A nanobody against a Paenibacillus DNA ligase

The surface covered by this nanobody consisted of a helix and neighbouring loops, with hydrophobic side chains bordered by charged ones. It belonged to an ATP-dependent DNA ligase from Paenibacillus, and the chain used may represent just one domain. All structures and outcomes here were computed predictions, and none was tested by experiment.

The target sequence was: MKIKNFKTIDAIILGYRTEPQFGLVLGLHFKTVRYKPVGIVEFGFRVDDKRAFLEIAKQIQTRIDKKTYWIEPMLCCQIQYLERTDQHQLRTTIFKGFLFDKDPENCYWTY

The starting nanobody was: QVQLVESGGGLVQAGGSLRLSCAASGLTSSIKSMGWFRQAPGKEREFVAAIGTPRLTLYADSVKGRFTISRDNSKNTQYLQMNSLKPEDTAVYYCAAGRRGLGLRPSDFDYWGQGTQVTVSS

Predicted structure:
Amino acid sequence: MKIKNFKTIDAIILGYRTEPQFGLVLGLHFKTVRYKPVGIVEFGFRVDDKRAFLEIAKQIQTRIDKKTYWIEPMLCCQIQYLERTDQHQLRTTIFKGFLFDKDPENCYWTY
Amino acid sequence: QVQLVESGGGLVQAGGSLRLSCAASGLTSSIKSMGWFRQAPGKEREFVAAIGTPRLTLYADSVKGRFTISRDNSKNTQYLQMNSLKPEDTAVYYCAAGRRGLGLRPSDFDYWGQGTQVTVSS
Repeated sequence: MKIKNFKTIDAIILGYRTEPQFGLVLGLHFKTVRYKPVGIVEFGFRVDDKRAFLEIAKQIQTRIDKKTYWIEPMLCCQIQYLERTDQHQLRTTIFKGFLFDKDPENCYWTY
Repeated sequence: QVQLVESGGGLVQAGGSLRLSCAASGLTSSIKSMGWFRQAPGKEREFVAAIGTPRLTLYADSVKGRFTISRDNSKNTQYLQMNSLKPEDTAVYYCAAGRRGLGLRPSDFDYWGQGTQVTVSS
């Protein structure tokens, strides 16, 4: 019997979307590119996660670009995911919690 | 089980300064954020400041530019430097700590201190 091998990574929250559903825009650092968007997480939030996040996000919001509310990249989260694409995107992502004390400078795309 | 102990409150003239301290003990590795709330007589407990990482600090509009929150993780202690104090800052100040580390409401914090009185005379 084989068990699916979900992986975990600490990612930076770059922004959020409210349509068509609530999601966090995830970022990571690469060797030559920092704060690169690597996917969106839309599932796994607890009852109060959305409310609490939105209250804080309003204080650190920088700009709105089409459907994305961008924020200062000061907040991290733990993400589970099943696979990575050739375009450096995380797929089948599940939100596992905020990492309020994690330094965004330490969130790297690890191979 | 986290215990929070505030200190540094007292009586000060308007325009003066105070520094509040909050030391945490017990299962302190579970603490993700710390903050301060205050409650004046007849009013609801209101948010003052919170800190997650040193770079993520949040303030109520009424205290921005006058109050500075900081945290020394090696001592499990947070501080609130209060400058340019006004009579309307008079309140009991409560230290708070959260395991989730996110939020601006009292319900977002898990542990509370006993409070320390700050009185600002005109």

Numbering ran sequentially along each chain, without an antibody scheme. Initially, the binder's L56 and L58 in CDR2 and L102 and L104 in CDR3 covered a patch around target I56, M74 and F100. Binder K32, R55, R105 and D108 formed salt bridges with target D101, E105, E55 and R51, respectively. Each trial made substitutions in the best nanobody so far, called the template.

Trial 1 combined L56→Y and L102→K and was predicted to diminish binding sharply. The leucines had covered target F53, I56, M74, L75 and F100, whereas the variant could not be placed reliably. Burying a charge there was probably costly, though the tyrosine may have contributed. The template stayed unchanged.

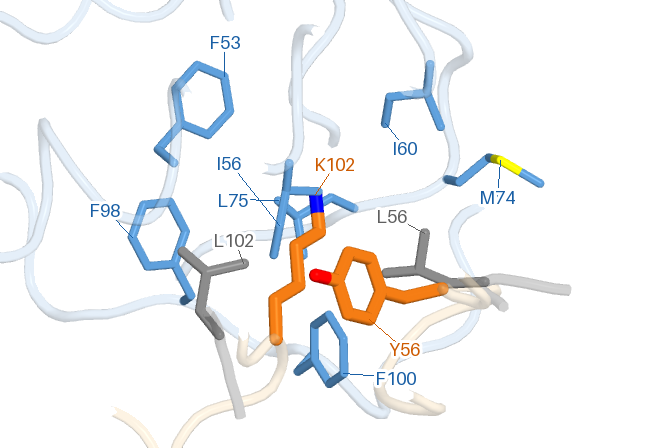
L102→K and L56→Y are overlaid on the earlier pose near target F53, I56, M74 and F100, with old side chains gray, new ones orange and target residues blue. Here and below, any dashes link polar atoms that lie close in one sampled model; the text counts only contacts that most of the models share.

Trial 2, L56→V with R100→K in CDR3, was predicted to be strongly deleterious and was discarded. No dependable pose emerged. Lysine preserved the positive charge that had sat near target R46, while the shorter valine may have failed to reach target M74 and F100.

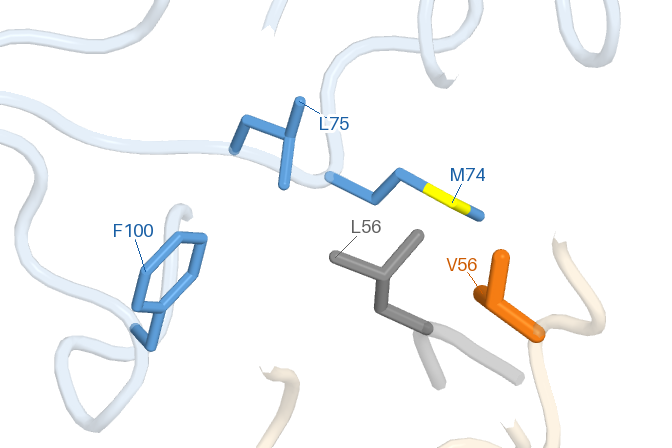
L56→V is shown with target M74, L75 and F100.

Trial 3 paired G52→I in CDR2 with P106→A in CDR3 and was predicted to boost binding. Glycine had only grazed target F100, but isoleucine rested against both it and target I56, plausibly filling a hydrophobic gap. Position 106 made no lasting contact either way, and binder R55 traded its bridge to target E105 for contact with P104. Both substitutions entered the template.

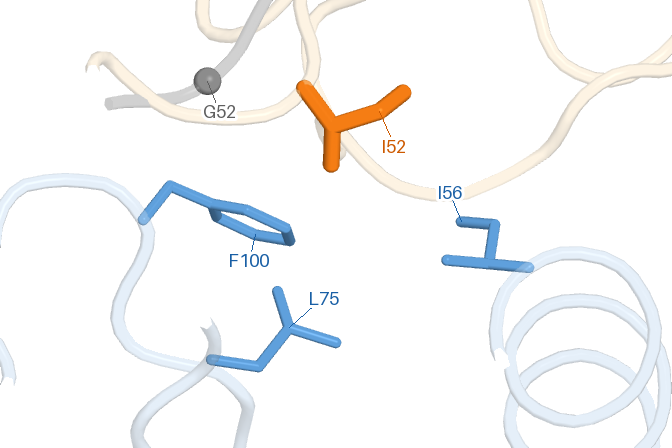
G52→I is shown with target I56, L75 and F100.

In trial 4, G101→R and S107→G, both in CDR3, were predicted to be beneficial and were carried forward. Neither position made substantial contact before or after. Binder R100 no longer sat near target R46, which may have eased repulsion, but direct contacts did not explain the gain.

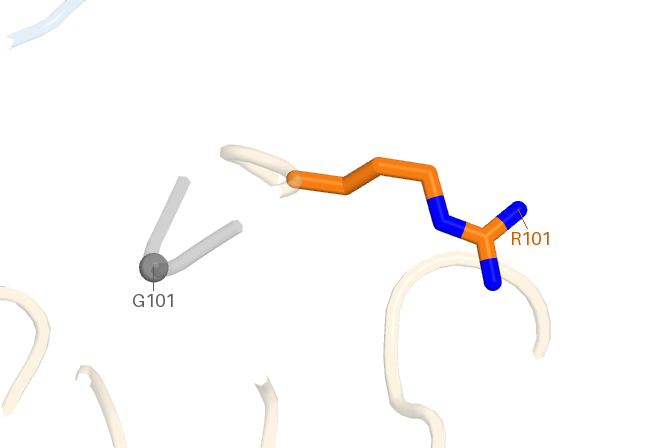
G101→R is shown with the old binder overlaid on the new pose.

Trial 5 introduced I52→R and, in CDR3, D108→G, and binding was predicted to diminish greatly. The variant had no reliable placement. It had lost both a hydrophobic partner for target I56 and an acidic partner for target R51, and either loss could have mattered. The template stood.

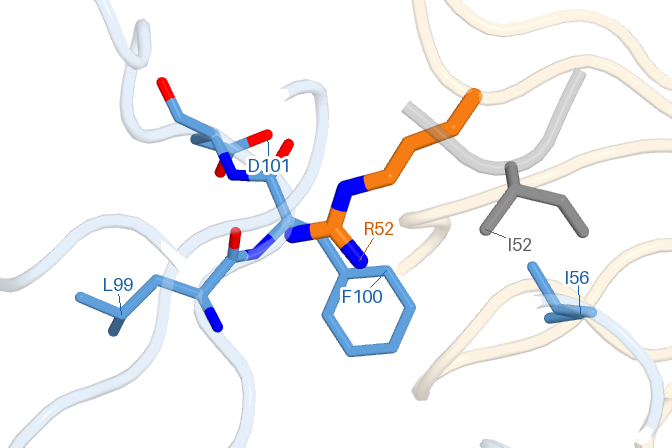
I52→R is overlaid on the earlier pose near target I56, F100 and D101.

Trial 6 made R55→N and L58→K in CDR2, a pair predicted to be highly deleterious. In the template, R55 bridged to target D103 and touched P104, while L58 lay against target I56 and Q59. Removing a charge pair and putting lysine beside a hydrophobic surface might explain why no convincing complex emerged. Neither was kept.

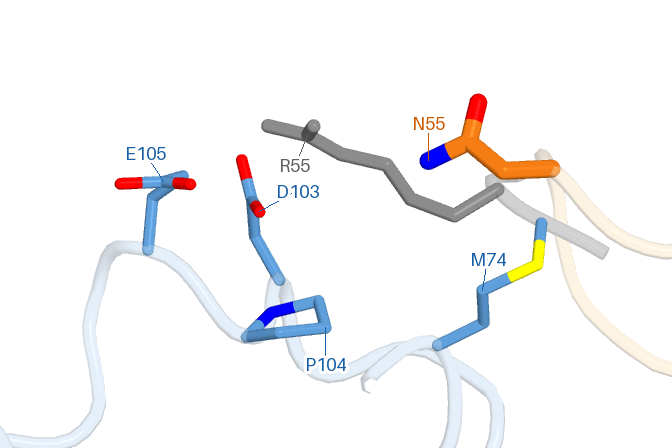
R55→N is shown with target M74, D103, P104 and E105.

Trial 7, R105→G with D108→G, was predicted to diminish binding markedly and was rejected. These CDR3 residues had bridged to target E55 and R51, although each also lay near a like charge. The glycines lost both bridges, and binder K32 lost its bridge to target D101. The attractions had apparently outweighed the repulsions, though added loop flexibility could also have hurt.

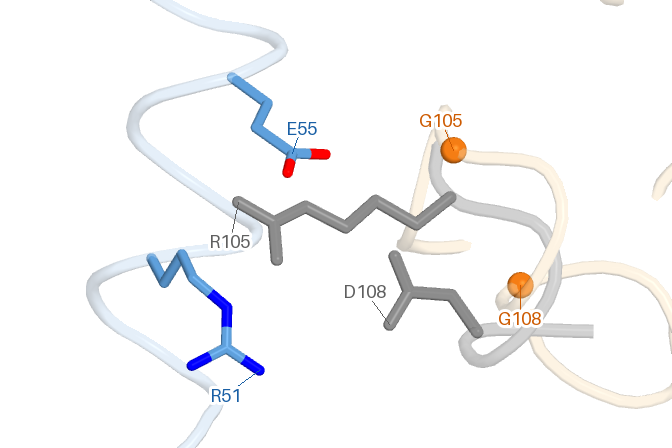
R105→G and D108→G are shown with target R51 and E55.

Trial 8 joined K32→F in CDR1 to L56→M and was predicted to be deleterious. Lysine had touched target F100 and paired with D101, while phenylalanine found no stable partner. Methionine kept target M74 and exchanged I60 for I56 and L75. The lost lysine contacts seemed the likelier cause, and the template was retained.

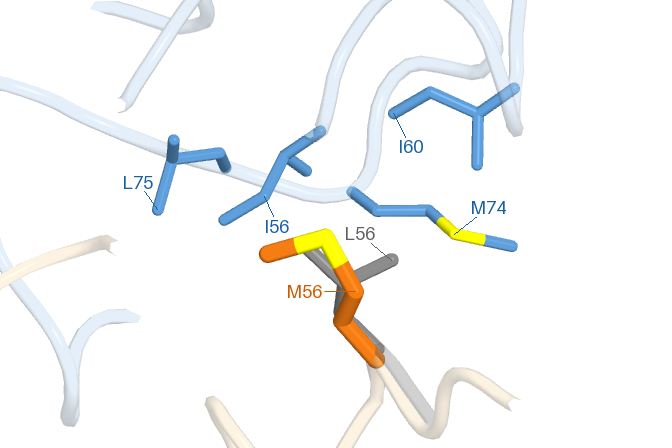
L56→M is shown with target I56, I60, M74 and L75.

In trial 9, T53→S in CDR2 and R101→G were predicted to diminish binding. Serine gave up threonine's packing against target F100 for a hydrogen bond to the backbone of target M74. Position 101 still only skimmed the surface, but the bridge from binder K32 to target D101 disappeared. The new bond apparently did not compensate, and both substitutions were dropped.

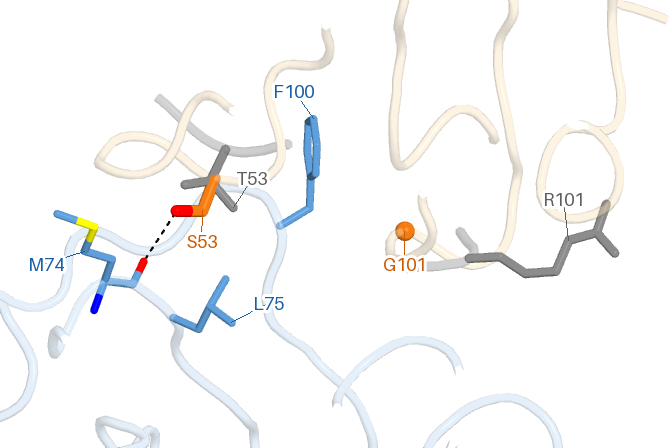
T53→S and R101→G are shown with target M74, L75 and F100.

Trial 10 combined L58→M with G103→L in CDR3 and was predicted to be severely deleterious. Methionine held target Q59 but lost I56. Glycine had brushed target A52 and I56, yet leucine made no sustained contact, suggesting that bulk fitted poorly there. Binder K32 also lost its contacts. The template remained as before.

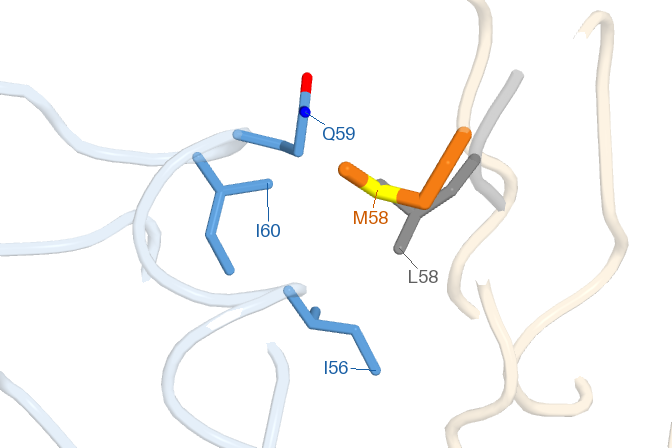
L58→M is shown with target I56, Q59 and I60.

Trial 11, R101→Y with L102→M, was predicted to diminish binding and was set aside. Tyrosine gained packing against target F100, and methionine retained leucine's partners, target A52, F53, I56, F98 and F100. However, binder K32 lost target F100 and D101, so a local gain may have cost more nearby.

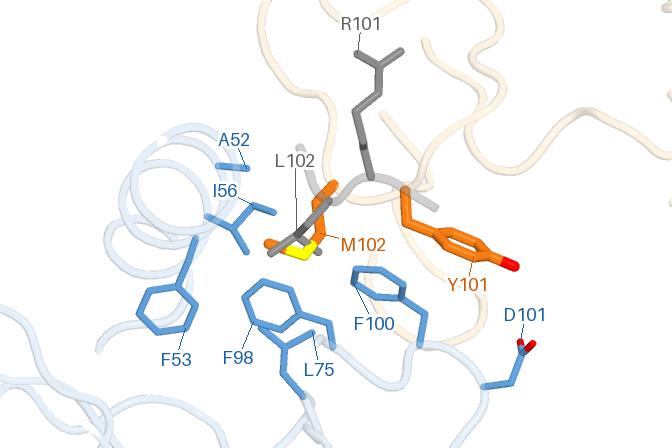
L102→M and R101→Y are shown with target F53, I56, F98, F100 and D101.

For trial 12, L56→N and L104→I were predicted to be strongly deleterious. The leucines had contacted target I60 and M74, and target I56, respectively, and the variant's pose was uncertain. Polar asparagine probably suited this greasy surface poorly, though isoleucine's different branching could also have mattered. Neither was adopted.

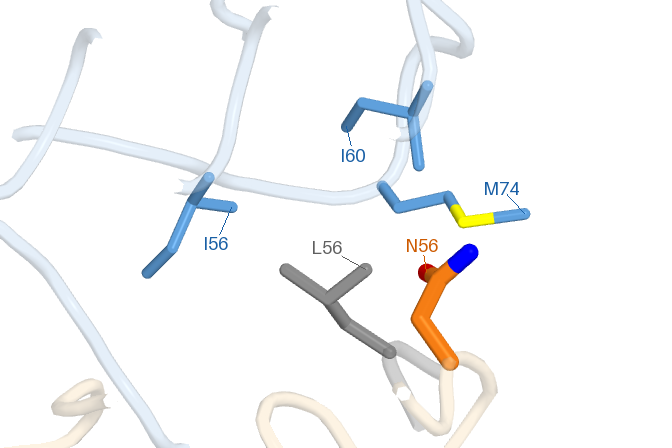
L56→N is overlaid on the earlier pose near target I56, I60 and M74.

Trial 13 made L56→F and L104→F and was predicted to diminish binding steeply, leaving the template in place. Again the complex could not be modelled with confidence. Both side chains remained hydrophobic, so the surface around target I56, I60 and M74 seemed sensitive to shape as well.

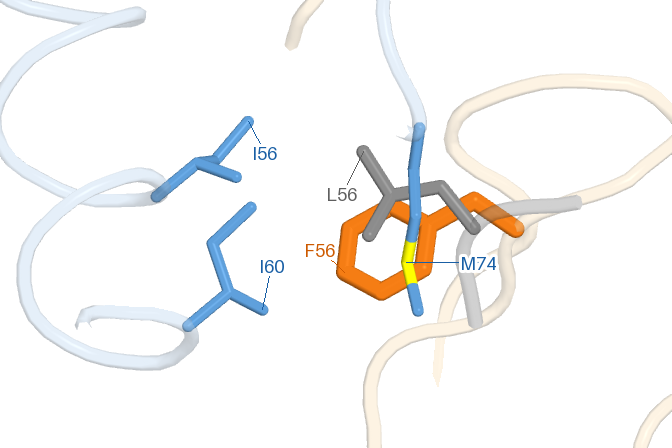
L56→F is shown with target I56, I60 and M74.

Trial 14 paired L58→F with R105→Y and was predicted to be highly deleterious. Phenylalanine kept target I56 and swapped Q59 for I60. Tyrosine lay against target E55 but could not replace arginine's salt bridge, and binder K32 lost its bridge too. Those lost charge pairs offered a plausible explanation, and the variant was discarded.

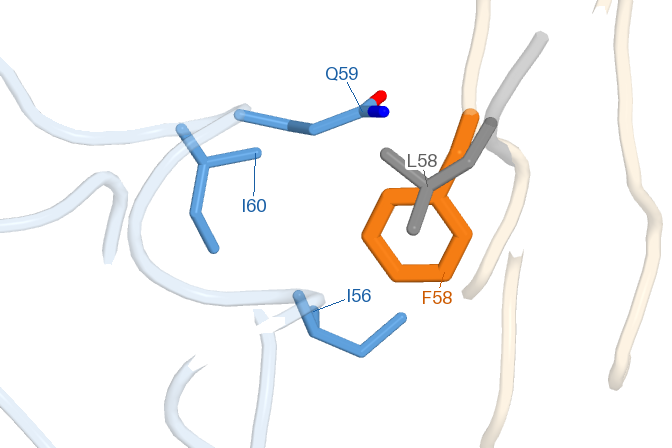
L58→F is shown with target I56, Q59 and I60.

In trial 15, G98→A and R100→G in CDR3 were predicted to boost binding, and both joined the template. Position 98 still lacked steady contact and position 100 still only grazed target F100, while binder I52 shifted from target I56 to F100. A change in loop shape was possible, but the contacts gave no clear explanation.

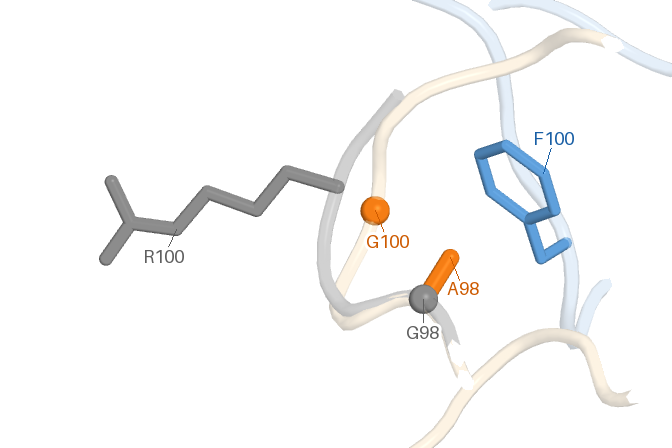
R100→G and G98→A are shown with target F100.

Trial 16, G100→S with R101→G, was predicted to be deleterious and was not kept. Both positions remained marginal to target F100, with serine also brushing target R46. Packing elsewhere actually increased, so contacts did not account for the result.

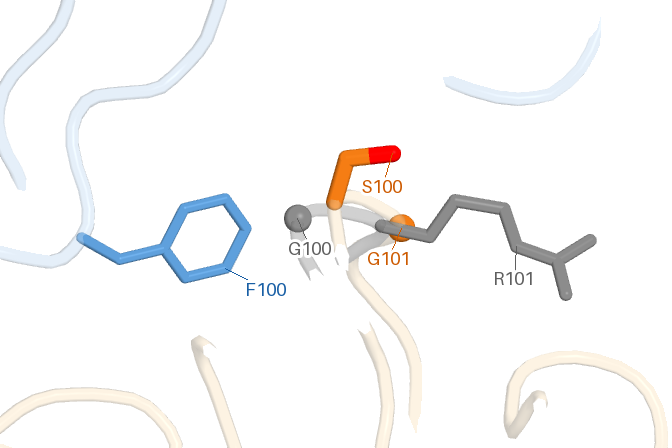
G100→S and R101→G are shown with target F100.

Trial 17 brought together Y59→E in CDR2 and G103→N and was predicted to diminish binding greatly. Position 59 scarcely met target Q59 in either form. Asparagine lost glycine's light touch on target A52, binder L102 lost target L75, and binder I52 moved from target F100 to I56. A side chain at 103 may have disturbed the loop, though the new charge at 59 could not be excluded. The template held.

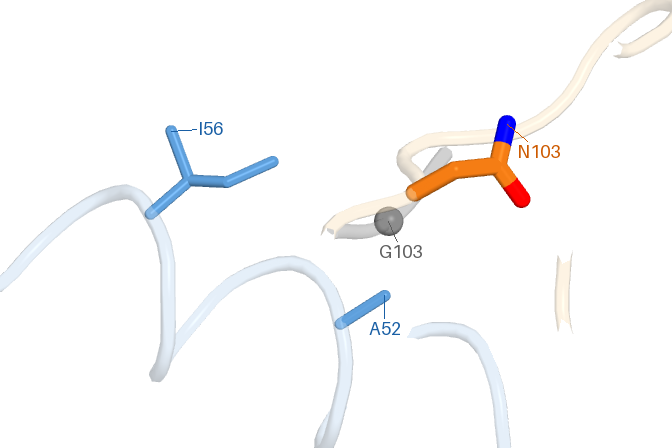
G103→N is shown with target A52 and I56.

The best design overall came from trial 15 and carried G52→I, G98→A, R100→G, G101→R, P106→A and S107→G. Together these were predicted to boost binding greatly over the start, with a confidently modelled interface.

Its sequence was: QVQLVESGGGLVQAGGSLRLSCAASGLTSSIKSMGWFRQAPGKEREFVAAIITPRLTLYADSVKGRFTISRDNSKNTQYLQMNSLKPEDTAVYYCAAARGRLGLRAGDFDYWGQGTQVTVSS

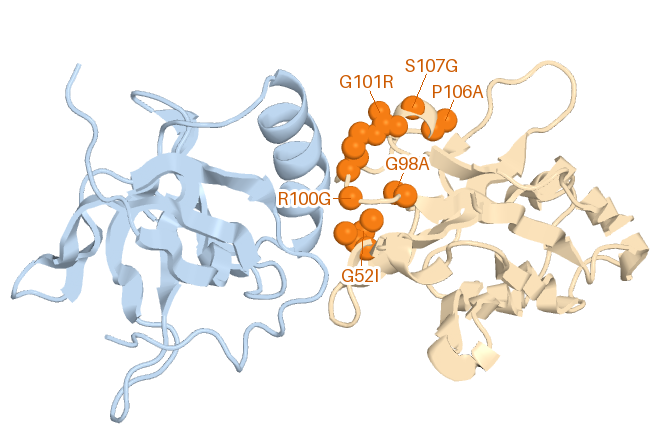
The final complex is shown with the target pale blue, the binder pale orange and the side chains that differ from the start as orange spheres.

For this target, the predictions favored an aliphatic centre, with binder I52, L56, L58, L102 and L104 covering the patch around target F53, I56, I60, M74 and F100, and binder T53 alongside. Around it they favored complementary charges, with binder K32, R55, R105 and D108 facing target D101, D103, E55 and R51. They also favored keeping binder R101 and G103, despite their sparse contacts.

Because substitutions came in pairs, each single-position preference remained an inference. Within that limit, the predictions argued against charged, polar or aromatic replacements in the aliphatic centre, larger residues at binder position 103, and extra packing gained at the expense of the salt bridges made by binder K32, R105 and D108.